# Reshaping a minibinder for a DUF2173 family protein

Let's begin with a tryptophan. It sat on a helix of our target, a DUF2173 family protein, with side chains from the sheet of a 67-residue minibinder gathered around its broad ring.

Here is the target: MATLSKLKELMSIPGAVAAGEFSDDGRLLAYYGDIDEKSAEIAAMMCAANKMMGNMQAKGWSAYTGKDGFYPVIGFAVAGGKYAACIMGNVGVFVELDKADFDKIFETLSKFI

And the starting binder: MNFFGYESILLELKDRTVVITAPSRPGLEKELEKLRGKGTLNDVYRVLREFSESSSDIFYVNRVPPQ

Predicted starting complex, target first:
């Protein structure tokens, strides 16, 4: 498994401070960067929760519009304070908001899913 | 669509479709709509930050399959 190698490659993203892999139920599977393990475990739970919320919002838009196909989300970003968490699939990167190039971040993430 | 002090906006950008969820602010939806068909994720984030009133504001941008 090259999961740690993938996480290290994500650290080349400008502003990246940490990267991780999480299960859909919020378990931390791997991580790398300027983050301790307890903080990474909390981040994994938050990423999984945000993925669930994003998918539910997509289903809500399908119900509202009568159109299928908004589900599942391809990826998402959650930003607040100084940081953004950017996720595709079950892999995420935590970046400094002031340095974030979201178009490039998601292009890079798409290579690893 | 509005709920609990937040608004959710479905927006087709230049090369992707996003659902944006952010604290409801006067003029935000109007500015985001200007990006329809031509904006990038960076443009979306620039607008969201322009309308932010607090450093604790949280913005959600979900990329969804196009229709």

All structures and binding changes were computed by a predictive model, with nothing measured at the bench.

That tryptophan was the target's W61. Nearby, the binder's fourth strand paired with the target strand running from I74 to G80, and its second helix met the target's F102, D103 and F106. Every replacement was in the binder, and the partners I name are the target's. Each variant was compared with the current lead, initially the starting design.

## R49N and V61T

R49, in the second helix, formed a salt bridge with D98, while V61, in the fourth strand, paired backbones with A77. Replacing both was predicted to be neutral. N49 had no lasting partner and T61 only grazed F70 and I74, so the salt bridge appeared dispensable.

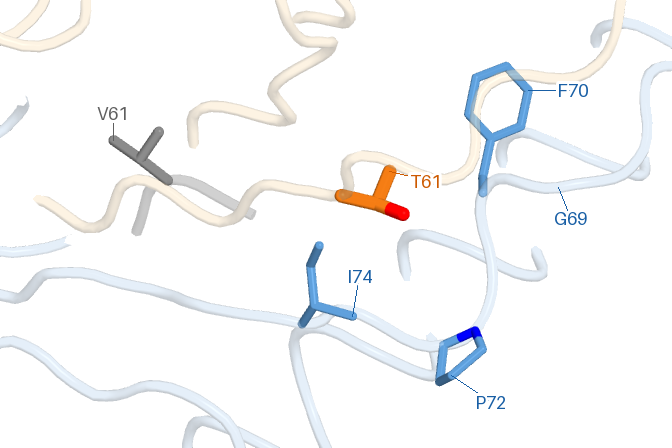
V61T near G69, F70, P72 and I74, with the old binder overlaid on the new pose, the old side chain gray, the new orange and target residues blue. These views use one predicted model apiece and draw its polar contacts as dashes; the text counts only contacts that most of the models share.

## Q67L

At the binder's tail, Q67 hydrogen-bonded to the G69 backbone and rested against G69 and F70. Leucine left predicted binding about the same. It kept only the F70 contact, suggesting that the hydrogen bond contributed little.

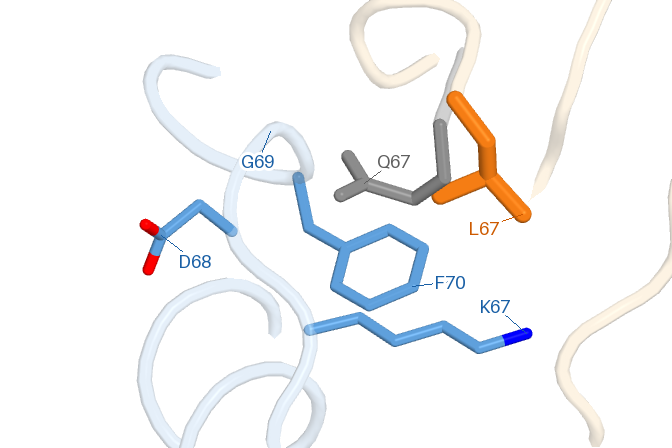
Q67L beside the target's K67, D68, G69 and F70.

## S55P and Y60T

S55, in a loop, shared a backbone hydrogen bond with G81, and Y60, in the fourth strand, lay against M53 and V78. This variant was predicted to improve binding and became the current lead. P55 kept the bond, while T60 touched only V78. Proline may have stiffened the loop, or threonine may have suited the strand; the pair doesn't tell us which.

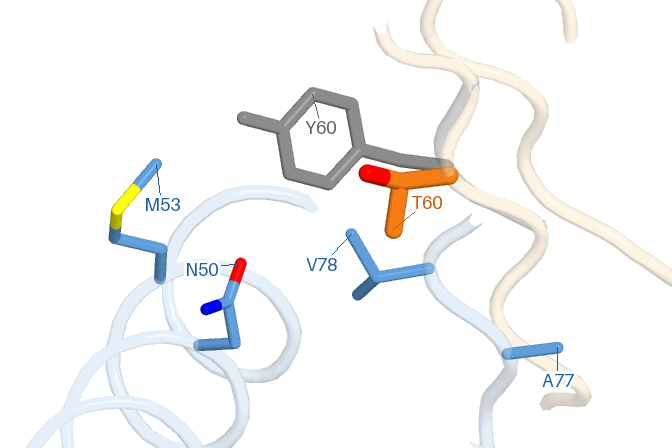
Y60T with the target's N50, M53, A77 and V78.

## R63D

Further along that strand, R63 paired backbones with I74 and G75 and leaned on I74. Reversing its charge was predicted to be neutral. Aspartate preserved those contacts, so charge probably mattered little here.

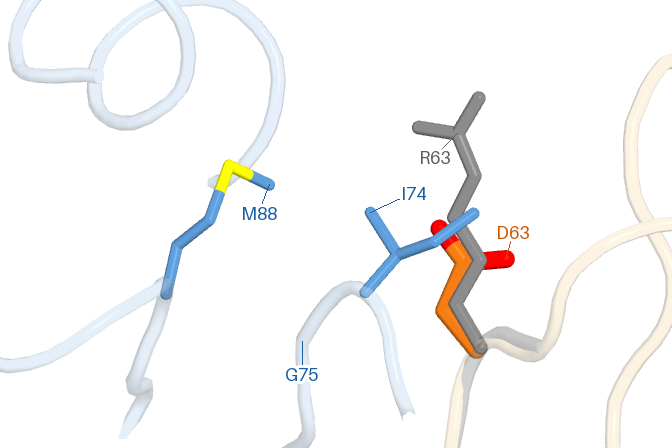
R63D near the target's I74, G75 and M88.

## R16M and I58M

Both positions lay in loops, R16 forming a salt bridge with D103 and I58 brushing V78 and A79. The methionines made no clear difference to predicted binding. M16 lost steady contact, M58 settled against A79 and G80, and the binder's T40 gained a hydrogen bond to D103. Gains and losses may have cancelled.

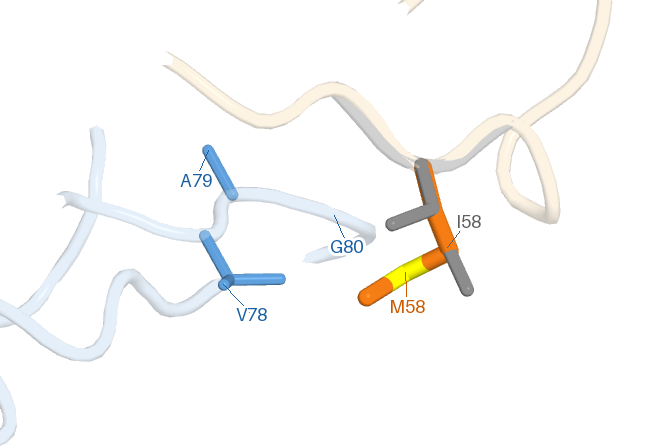
I58M alongside the target's V78, A79 and G80.

## L10W and T21Q

Now back to the tryptophan. L10, on the second strand, nestled against W61 and F70, while T21, on the third, hydrogen-bonded to Q57. Together, the replacements were predicted to be neutral. W10 kept both aromatic partners and reached K67, and Q21 traded the hydrogen bond for packing. There seemed to be room for a larger ring, without any net reward.

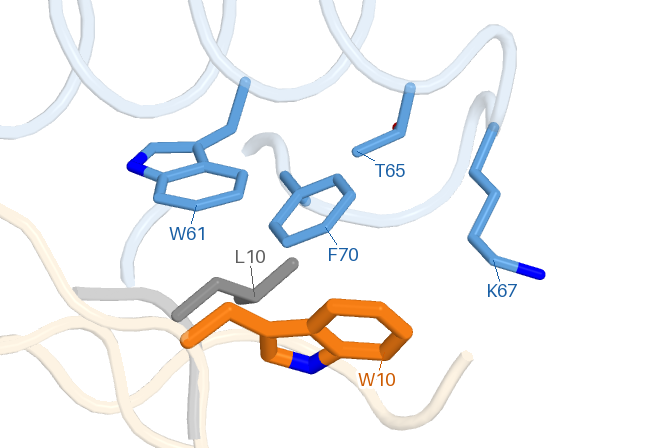
L10W among the target's W61, T65, K67 and F70.

## F59Y

F59, in the fourth strand, met A79 through backbone pairing and packing. Predicted binding held steady with tyrosine. Both interactions persisted, and the added hydroxyl apparently found no partner.

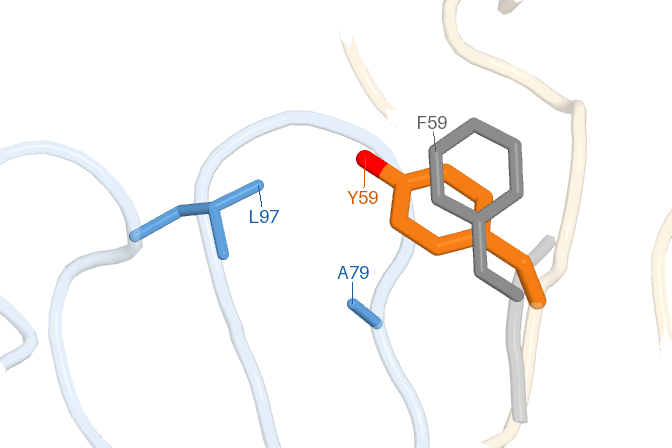
F59Y with the target's A79 and L97.

## L10A and N42E

L10 touched W61 and F70. N42, in the second helix, hydrogen-bonded to D101, D103 and the F102 backbone. This variant was predicted to impair binding severely. The binder could not be placed reliably, leaving no contacts to interpret. Alanine may have left a hydrophobic gap, and glutamate may have been repelled by the aspartates, but neither replacement was tried alone.

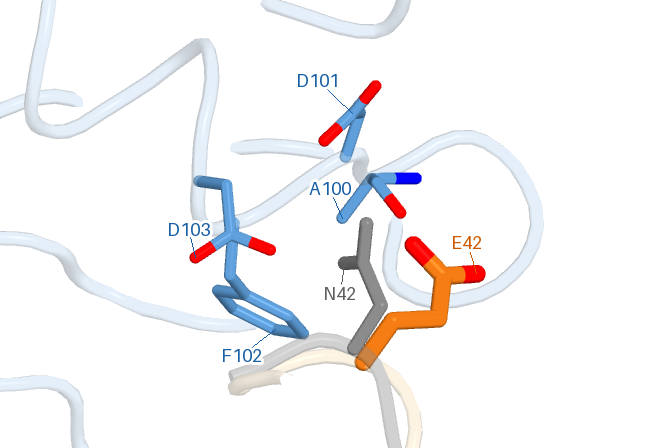
N42E with the target's A100, D101, F102 and D103.

## L41D and F59M

In the second helix, L41 lay against F102, D103 and F106, its backbone bonded to D103. F59 paired with A79. The combination was predicted to be neutral. M59 preserved the A79 contacts, while D41 kept the backbone bond but lost the packing and put a negative charge near D103. A new bond from the binder's T40 to D103 perhaps compensated.

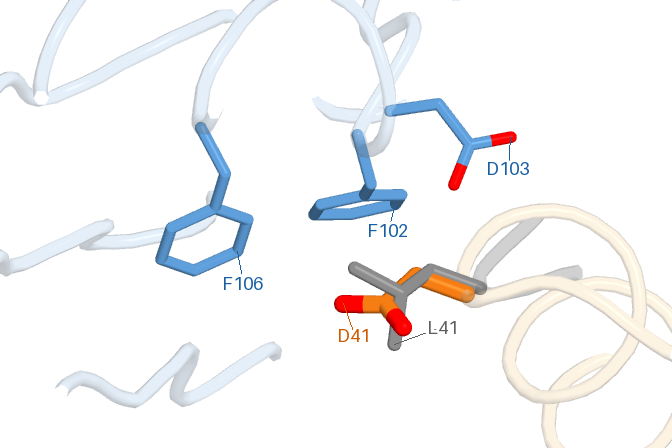
L41D facing the target's F102, D103 and F106.

## L10F and L41D

Here both leucines changed, L10 beside W61 and F70, and L41 beside F102, D103 and F106. The result was predicted to be deleterious. F10 retained its partners, D41 touched F102 but again approached D103, and the binder's T21 lost its bond to Q57. Aspartate's earlier tolerance casts suspicion on phenylalanine, although that earlier variant also carried F59M.

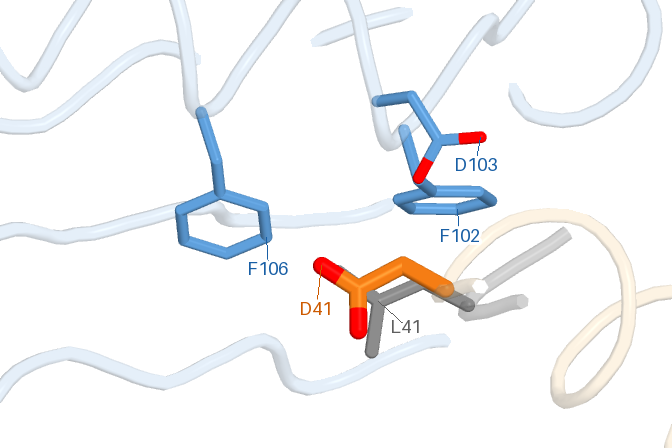
L41D in this variant, near the target's F102, D103 and F106.

## R63I

Recall that R63 paired with I74 and G75 and rested on I74. Isoleucine was predicted to be beneficial, and it joined S55P and Y60T in the current lead. The backbone bonds remained, and packing extended to G75 and F106. Since aspartate had been neutral, the gain probably came from a hydrophobic, strand-favoring side chain more than from removing the positive charge.

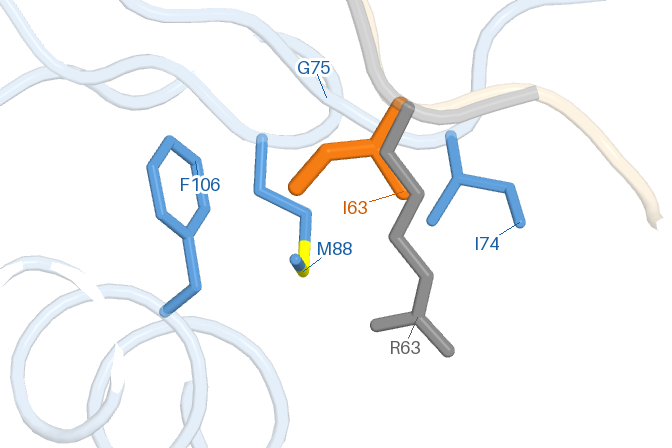
R63I among the target's I74, G75, M88 and F106.

## L10G

L10, still against W61 and F70, was now replaced on its own. Glycine was predicted to impair binding. It scarcely reached W61, and the bond from the binder's T21 to Q57 disappeared. With no side chain, it presumably left the aromatic patch poorly covered.

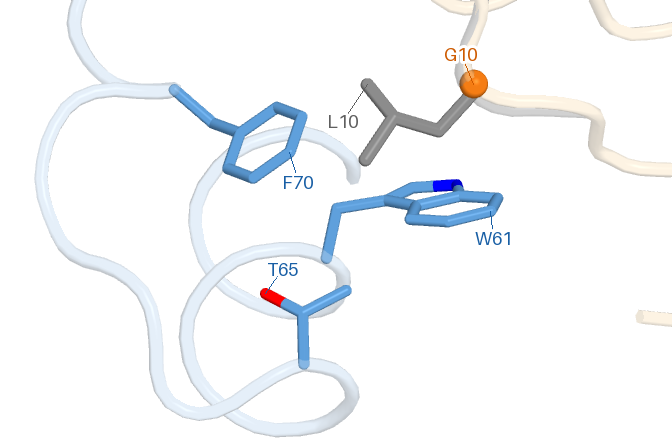
L10G near the target's W61, T65 and F70.

## L41H and V64W

L41 contacted F102, D103 and F106, while V64, ending the fourth strand, touched F70. This pair was predicted to be deleterious. H41 retained both phenylalanines, and W64 spread across Q57, A58, F70 and V73. However, the binder's M1 lost Y64 and its S8 lost W61. The bulky ring may have displaced the sheet, though histidine could share the blame.

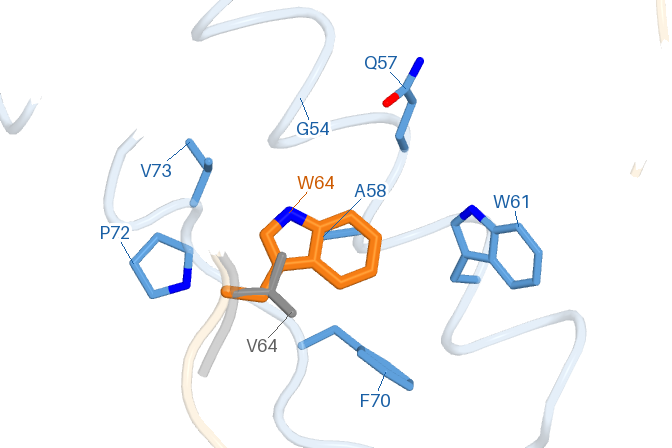
V64W amid the target's Q57, A58, W61, F70 and V73.

## P65Q

Just past that strand, P65 fitted against G69, F70, P72 and I74. Glutamine was predicted to impair binding. Of those partners only I74 remained, suggesting that proline's compact, rigid ring had held the tail against the target loop.

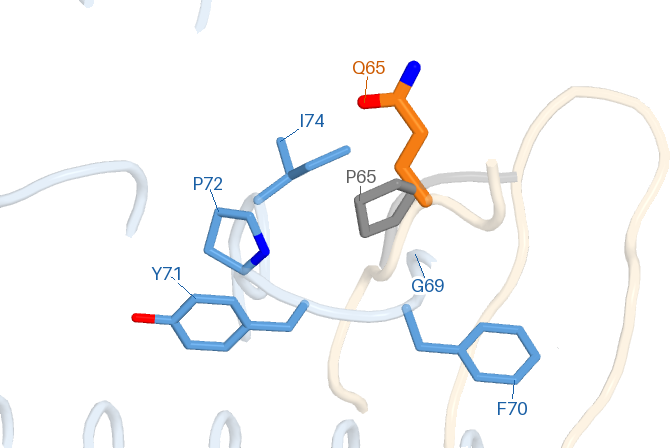
P65Q beside the target's G69, F70, P72 and I74.

## I9V and L10H

On the second strand, I9 skimmed W61, and L10 lay against W61 and F70. Changing both was predicted to be deleterious. Their contacts persisted, but the binder's T21 and Q67 lost hydrogen bonds to Q57 and G69, respectively. Polar histidine may have suited the aromatic patch less well, although valine's effect wasn't separated.

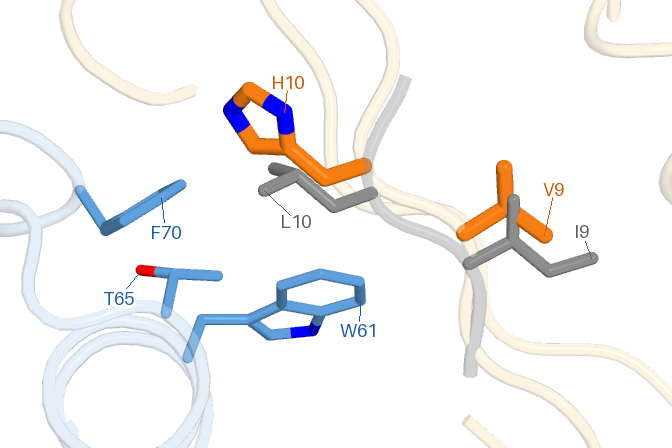
L10H and I9V with the target's W61, T65 and F70.

## T21W

T21 offered Q57 a hydrogen bond from the third strand. Tryptophan was predicted to be neutral. It lay against M53 and Q57, while the binder's M1 and S8 lost packing on Y64 and W61, plausibly an even trade.

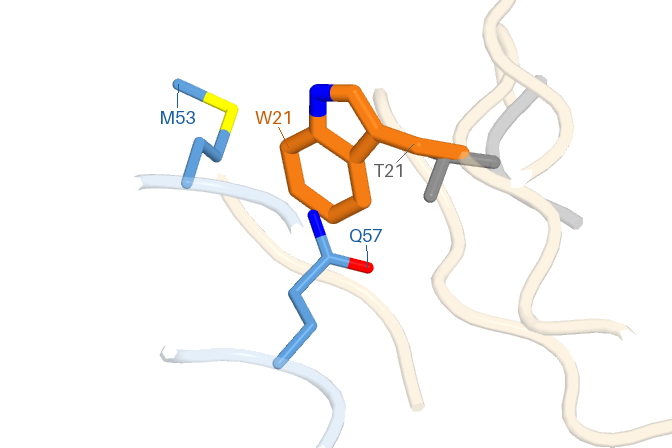
T21W next to the target's M53 and Q57.

## V64L

V64 rested on F70 at the end of the fourth strand. Leucine was predicted to improve binding and was carried into the current lead. F70 remained its partner, so the contacts don't explain the gain. Perhaps leucine fitted more snugly than valine without tryptophan's bulk.

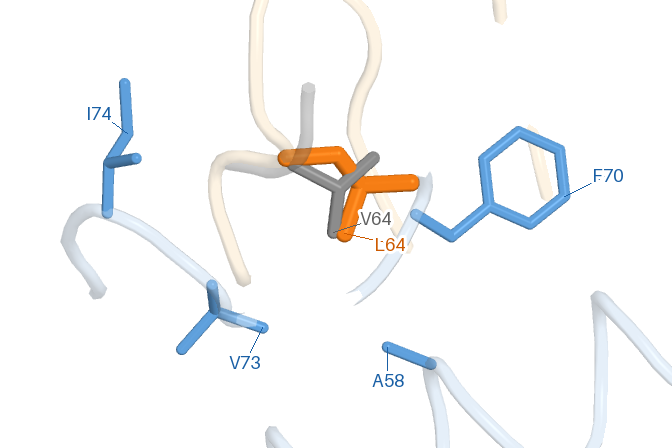
V64L near the target's A58, F70, V73 and I74.

## S55P, Y60T, R63I and V64L together

The best design overall carried these four replacements. It had a confidently modelled interface and was predicted to bind far better than the start.

Its sequence: MNFFGYESILLELKDRTVVITAPSRPGLEKELEKLRGKGTLNDVYRVLREFSESPSDIFTVNILPPQ

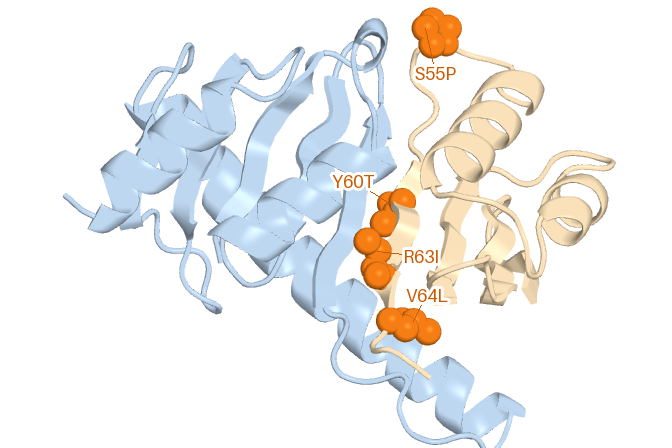
The whole final complex, with the target pale blue, the binder pale orange and side chains that differ from the start as orange spheres.

So what does this target want? The predictions favored a binder strand paired with the target's through positions 59, 61 and 63, with hydrophobic side chains at its end: isoleucine at 63 reaching F106, leucine at 64 against F70, and proline at 65 against the target loop. Proline at 55 and threonine at 60 were favored as a pair.

On one flank, leucine at binder position 10 covered W61 and F70, and only a variant with tryptophan there matched it. On the other, the best design kept the binder's L41 against F102 and F106, and its neutral N42 bonded to D101 and D103. Binder positions 16, 21, 49, 58, 59, 61 and 67 tolerated the replacements tried.

The predictions argued against glycine at 10 and glutamine at 65. More tentatively, because these came in pairs, they disfavored alanine, histidine or phenylalanine at 10, tryptophan at 64 alongside histidine at 41, and a negative charge at 42 facing the target's aspartates.